Engineer: The target is a YCII-related domain-containing protein from Persicobacter.

Target sequence: MKDYMILIFPEGSPEKHQPEQGGNDNISDIGRYLEKLSLQGHLKEAQPFDPGAVTIRGSQGDFEVTSIPPNEVDSAGYYIITAENMQEAVNIAKNDPRFNQGKWRMEIRSVMQIEGIDDEAAIIDNSLE

Starting binder: MSKKIRKAFKKLKRQTRKAVKKKLKKYRFHMNIIIDEEGNEPYFWPGFKNNLSQEERIELYKEAFKIFKKYKKKFKKEVKKILQ

Here is the predicted structure of the unmutated complex.
Amino acid sequence: MKDYMILIFPEGSPEKHQPEQGGNDNISDIGRYLEKLSLQGHLKEAQPFDPGAVTIRGSQGDFEVTSIPPNEVDSAGYYIITAENMQEAVNIAKNDPRFNQGKWRMEIRSVMQIEGIDDEAAIIDNSLE
Amino acid sequence: MSKKIRKAFKKLKRQTRKAVKKKLKKYRFHMNIIIDEEGNEPYFWPGFKNNLSQEERIELYKEAFKIFKKYKKKFKKEVKKILQ
């Protein structure tokens, strides 16, 4: 099992992604989907984003900082899931009920596992033998 | 969603959060509890911060969902009385 981050982007016409039309359809369907993933052990986290974002580009002494207007945020939120491989992660993502309501894009990335300092301490114990 | 139903939903959230935190207090997690616009069906999914195996997450989710289902049942009865 590996961790995958899914970043969620609406696409197409803004009218197609109106939450009030999908109030019961969108929220209830998404809630049901996430509850199912949690019970299956696939869901580690799911959160919507607040509107707005800031991009920082450049290097020390030469930064460009750009704000995204709140009504033009290109990401709605994210999931962190576990899956055996990328194909399973893609299949899980395809079942998101958002795809029944409009055009969406999801960016799925395998999350690298990095060992902490405590794991290094356990290795030191082995070296003392 | 009416003022009385909104108050009942806040009670569901508080009761569920308190009971799940007590039961699973050695784990780091947060809880998402949402409801549809009509106030009929609440949903629940926790996010665990610990490095857990899939089997451990399934068991912890089952325990948390069992607690949530208890208070969800009470919430649904209260909503029926409000709508009567």
């Amino acid at each position: 099992m590996k961790d995958y981050m899914i970043l969620i982007f609406p696409e197409g016409s803004p009218e197609k992604h109106q939450p009030e039309q999908g109030g019961n359809d969108n929220i209830s369907d998404i809630g049901r989907y996430l509850e199912k993933l949690s019970l299956q052990g696939h869901l580690k986290e799911a959160q919507p984003f607040d509107p707005g974002a800031v991009t920082i580009r450049g290097s020390q002494g030469d930064f460009e900082v750009t704000s995204i207007p709140p009504n033009e945020v290109d990401s709605a939120g994210y999931y962190i899931i576990t899956a055996e491989n990328m194909q399973e992660a893609v299949n899980i993502a395809k079942n998101d009920p958002r795809f029944n309501q409009g055009k969406w894009r999801m960016e799925i990335r395998s999350v690298m596992q990095i060992e902490g300092i405590d794991d290094e301490a356990a290795i030191i114990d082995n070296s003392l033998e | 969603m009416s003022k009385k139903i909104r108050k009942a939903f806040k009670k569901l959230k508080r009761q569920t959060r308190k009971a799940v935190k007590k039961k699973l207090k050695k784990y780091r997690f947060h809880m998402n509890i949402i409801i549809d616009e009509e106030g009929n069906e609440p949903y629940f999914w926790p996010g665990f911060k610990n490095n857990l195996s899939q089997e451990e997450r399934i068991e912890l989710y089952k325990e948390a969902f069992k607690i949530f289902k208890k208070y969800k049942k009470k919430f649904k009865k209260e909503v029926k009385k409000i709508l009567q």

Analyst: Every structure and outcome here is a computational prediction, and none comes from an assay.

Engineer: The first candidate has W45F, in the binder's second strand. What happens?

Analyst: It is more likely to bind, by the model. The starting design has no reliable placement on the target, whereas F45 settles against target L34, L43 and A46. This hydrophobic patch probably accommodates a phenyl ring better than the bulkier indole. The candidate becomes the current lead.

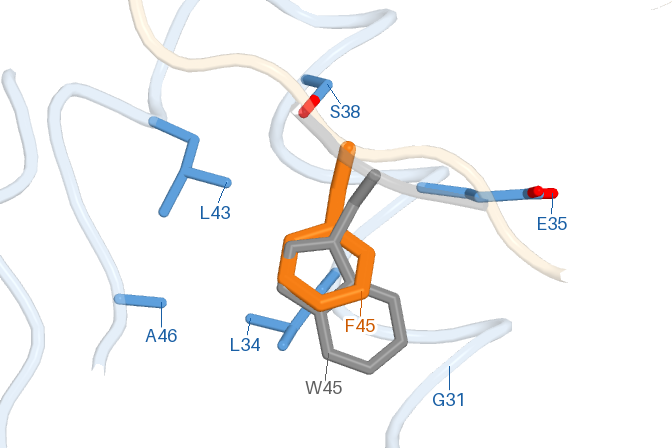
Binder W45F near target L34, L43 and A46, with the old side chain gray, the new one orange and target residues blue. Throughout, dashed lines are the polar contacts of just the one model drawn; only those that persist from model to model count as bonds in the text.

Engineer: What about E38K, in a binder loop?

Analyst: Predicted affinity decreases. E38 rests against target N24, but the lysine finds no lasting partner. Binder H30 and N32 also lose hydrogen bonds to target Q47 and the A46 backbone, respectively. New contacts, from binder N51 to target D118 and binder R57 to target G41 and T82, apparently don't compensate.

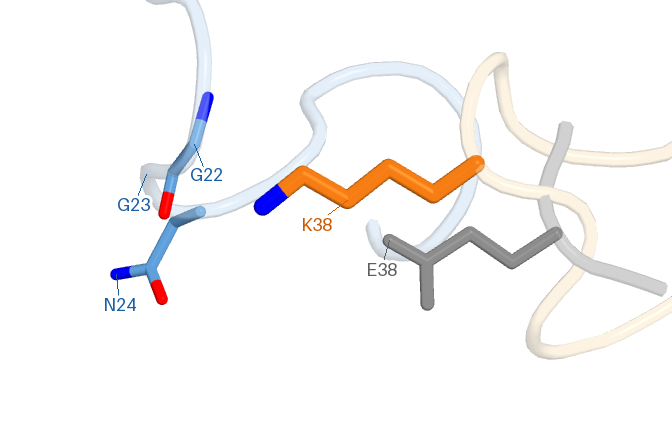
Binder E38K beside target G22, G23 and N24.

Engineer: And F29Y with F45D, in the first and second strands?

Analyst: That pair is expected to hurt badly, and the model can no longer place the binder with confidence. F29 has no stable target contact in the lead, while F45 covers target L34, L43 and A46. Putting a charge into that greasy patch is the likelier cause, though the mutations aren't tested apart.

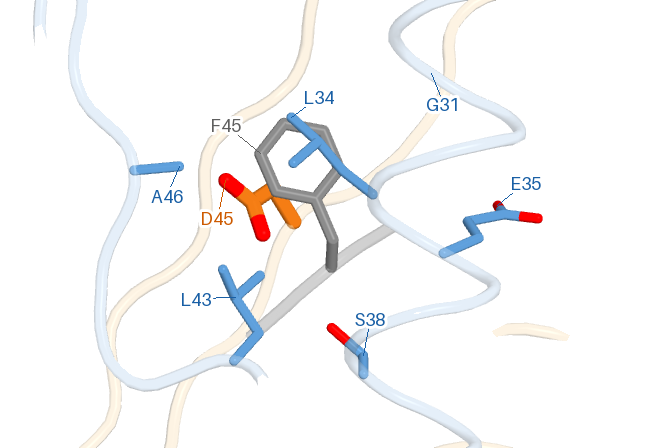
Binder F45D, overlaid on the earlier pose, near target L34, L43 and A46.

Engineer: Next is I5T in the first helix, with N40L in a loop.

Analyst: Predicted affinity drops sharply, and the binding pose becomes uncertain. Neither original residue holds a consistent contact with the target, so the contacts don't explain it. Either mutation might disturb the binder's own fold.

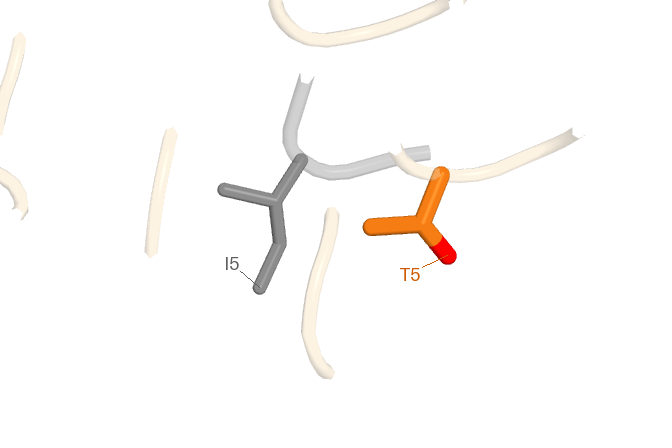
Binder I5T, overlaid on the earlier pose, with no target residue close enough to draw.

Engineer: How does F68L, in the second helix, fare?

Analyst: It is much less likely to bind, by the model, with no dependable pose. F68 only grazes target E35, which seems too little to account for that. The ring may support the binder's core in a way leucine can't.

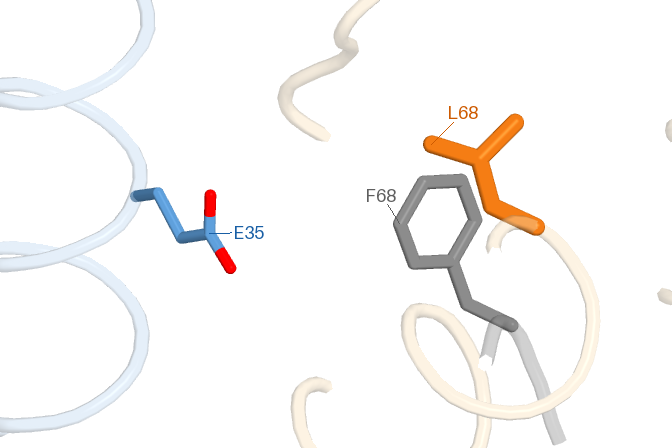
Binder F68L near target E35.

Engineer: Suppose we combine N32I in the first strand with K49W in a loop.

Analyst: Expect that to hurt a great deal. In the lead, binder N32 hydrogen-bonds to target Q47 and the A46 backbone, and binder K49 forms a salt bridge with target E45. Isoleucine's side chain can't hydrogen-bond and tryptophan has no charge. The pose is no longer well defined, but either mutation could be responsible.

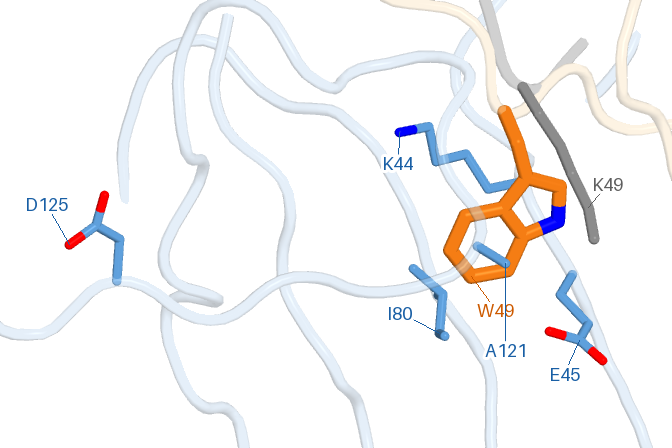
Binder K49W near target K44, E45 and D125.

Engineer: What does K49D do alone?

Analyst: Predicted affinity decreases, and again the placement is unreliable. Aspartate puts a negative charge where lysine pairs with target E45, probably turning attraction into repulsion. That suggests a positive charge suits this position.

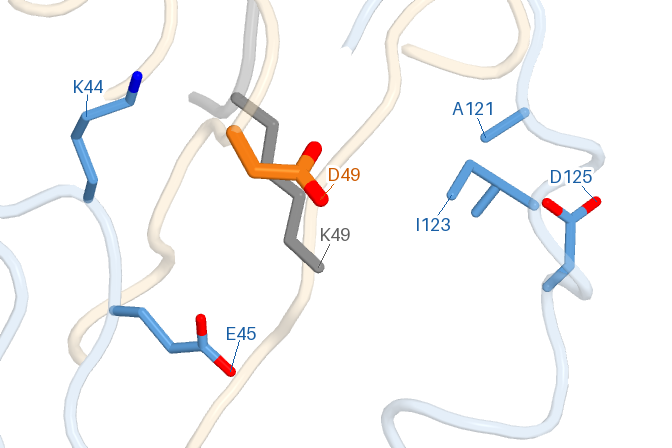
Binder K49D near target K44, E45 and D125.

Engineer: How about N32Q with F48M, the latter in the second strand?

Analyst: By the model, this candidate is far less likely to bind, and it has no settled pose. Glutamine keeps the amide that binder N32 offers to target A46 and Q47, but its extra length could misplace it. Methionine replaces a ring that lightly brushes target L43 and K44. Their effects can't be separated here.

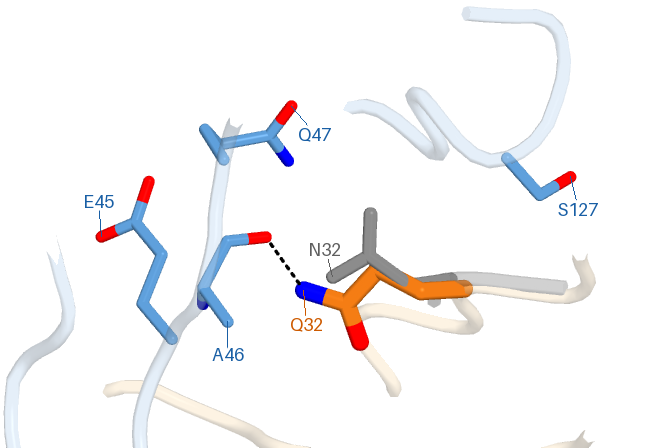
Binder N32Q near target E45, A46 and Q47.

Engineer: Back in the loop, what about E38N?

Analyst: Predicted affinity is essentially unchanged, so the current lead stays. Asparagine keeps only a faint touch on target N24, and binder H30 loses its contact with target Q47, hydrogen bond included. So neither that bond nor a negative charge at binder position 38 looks essential. Lysine's trouble may lie in its positive charge or its length.

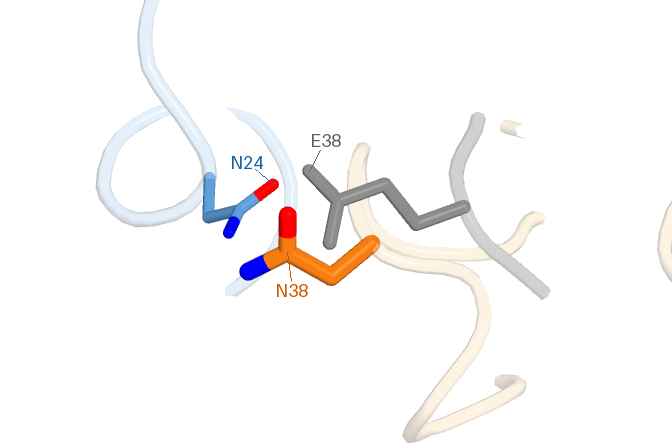
Binder E38N beside target N24.

Engineer: And N51F, also in a loop?

Analyst: It is expected to hurt severely, leaving the binder without a trustworthy position. N51 has no persistent target partner in the lead, so no lost contact explains this. Perhaps the loop needs a small polar residue to keep its shape.

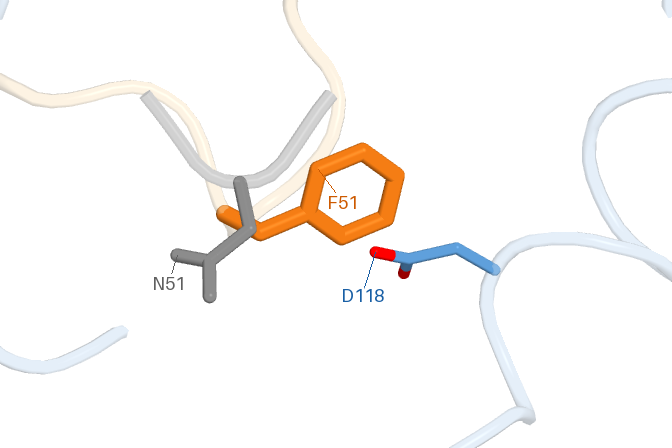
Binder N51F, overlaid on the earlier pose, near target D118.

Engineer: What if the second helix takes F68N?

Analyst: There is a large decrease in predicted affinity. The glancing contact with target E35 gives way to an uncertain pose, as it does with leucine. Since both a hydrophobic and a polar replacement fare poorly, the large ring itself probably matters, perhaps for the binder's internal packing.

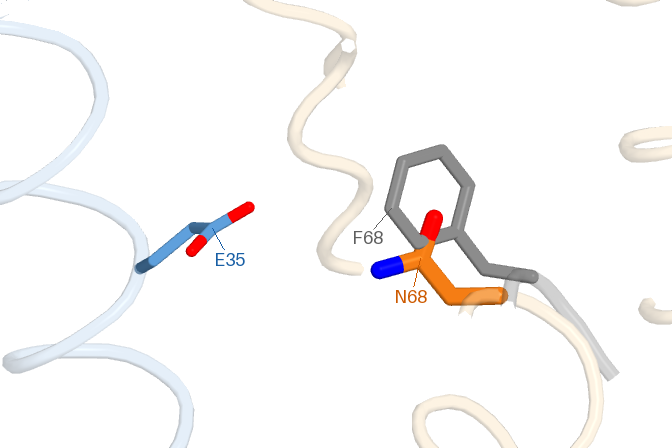
Binder F68N, overlaid on the earlier pose, near target E35.

Engineer: How does F48E do by itself?

Analyst: The model makes it much less likely to bind and finds no convincing pose. F48 makes only marginal contact with target L43 and K44. Glutamate might seem a partner for that lysine, but the result suggests the ring is more useful, possibly in bracing the strand that carries binder F45.

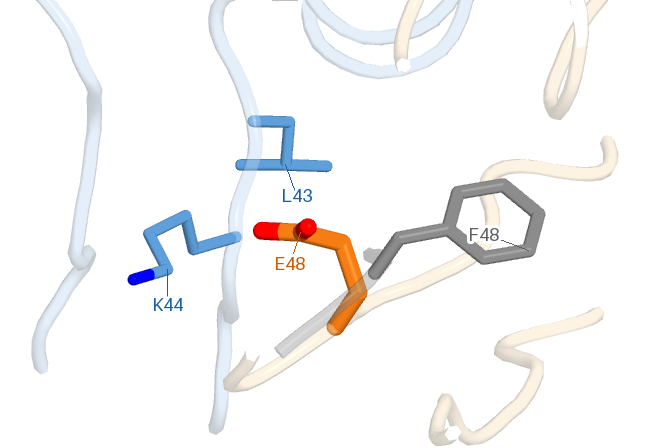
Binder F48E, overlaid on the earlier pose, near target L43 and K44.

Engineer: Now I58T, in the second helix.

Analyst: That mutation is expected to hurt. I58 lies against target Q40, and with threonine the placement becomes doubtful. A smaller, more polar side chain probably covers that surface less well, and it is also less favorable in a helix.

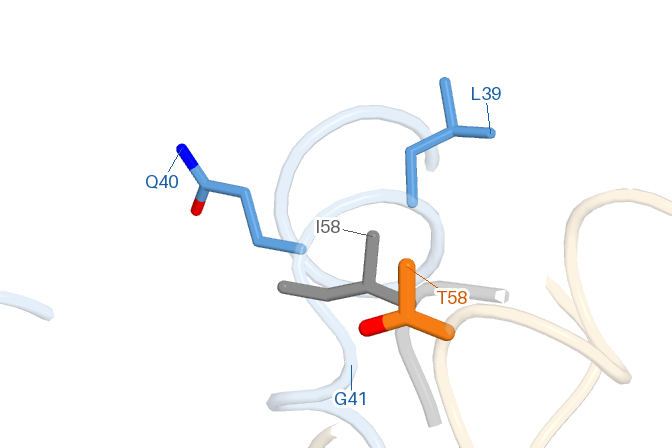
Binder I58T near target L39, Q40 and G41.

Engineer: What comes of P46I, in the second strand?

Analyst: Predicted affinity increases, and this becomes the current lead, alongside W45F. Both proline and isoleucine hydrogen-bond to target S38 through the backbone, so the contact changes lie elsewhere. Binder H30 gains a hydrogen bond to the target's A46 backbone, and binder I34 now sits against target G31. Binder N32 gives up its bonds to target A46 and Q47, so those are dispensable here. Isoleucine suits a strand better than proline, which may let the sheet seat more comfortably.

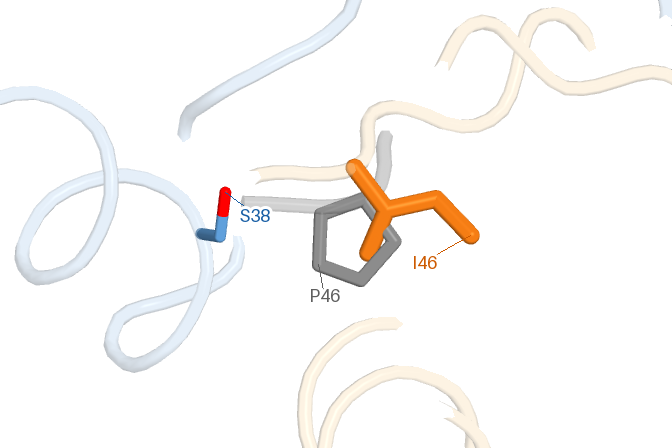
Binder P46I beside target S38.

Engineer: On that lead, what about F29V in the first strand with D36W in a loop?

Analyst: Together they are expected to hurt substantially, and no clear pose remains. F29 has no regular target contact at this stage, and D36 just skims target I27 and S28. Tryptophan could crowd that helix, or valine could leave a gap within the binder, but neither is isolated.

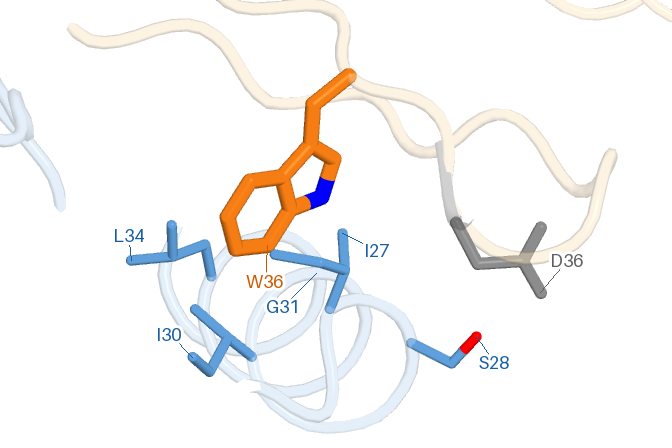
Binder D36W, overlaid on the earlier pose, near target I27, S28 and G31.

Engineer: And R17Q in the first helix with Y61A in the second?

Analyst: This candidate is more likely to bind, by the model, and takes over as the current lead. Binder position 17 has no sustained target contact with either side chain. Y61 leans on target S38 and L39, while alanine keeps only L39. Meanwhile binder F65 comes against target E35 and S38, and binder E37 reaches target N24. Removing the tyrosine's bulk may let the helix move closer, though R17Q could contribute too.

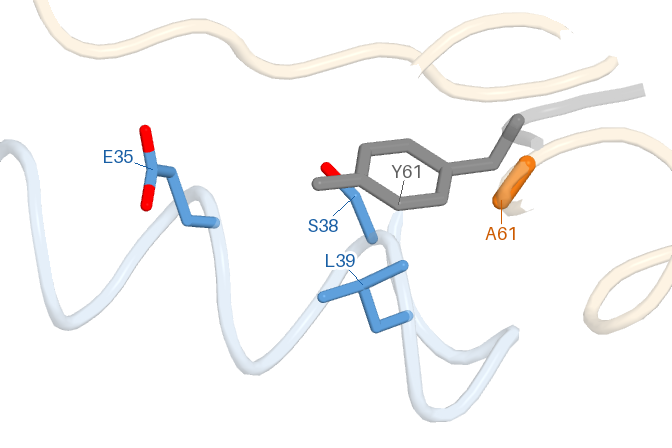
Binder Y61A near target E35, S38 and L39.

Engineer: Which design comes out best overall?

Analyst: That one, carrying R17Q, W45F, P46I and Y61A. Its modelled interface is confident, and it is far more likely to bind than the start, by the model.

Final binder: MSKKIRKAFKKLKRQTQKAVKKKLKKYRFHMNIIIDEEGNEPYFFIGFKNNLSQEERIELAKEAFKIFKKYKKKFKKEVKKILQ

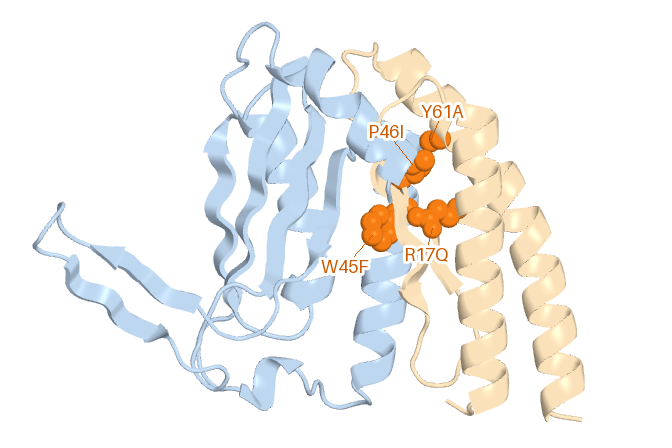
The final complex, with the target pale blue, the binder pale orange and side chains that differ from the start as orange spheres.

Engineer: So what does this target want from a binder?

Analyst: The predictions favor a strand laid along the target helix that carries E35 and S38, with the backbones of binder F44 and I46 hydrogen-bonding to those residues. Phenylalanine suits binder position 45, against target L34, L43 and A46, and isoleucine is preferred to proline at 46. Nearby, binder Y43 spreads its ring over target S28, G31, R32 and E35 and hydrogen-bonds to R32, while binder I34 meets target G31.

The binder's second helix covers target L39 and Q40, using hydrophobic I58 and F65 with a small alanine at 61, although that alanine is only seen together with R17Q. Around the edges, the model favors a positive charge at binder position 49, which pairs with target D125 in the final design. Binder H30 hydrogen-bonds to the target's A46 backbone, and the backbone of binder F29 to target N126.

On the binder, the predictions argue against tryptophan and probably charge at 45, lysine at 38, aspartate at 49, phenylalanine at 51 and threonine at 58. They also favor keeping the rings of F48 and F68, even though these make little direct contact with the target.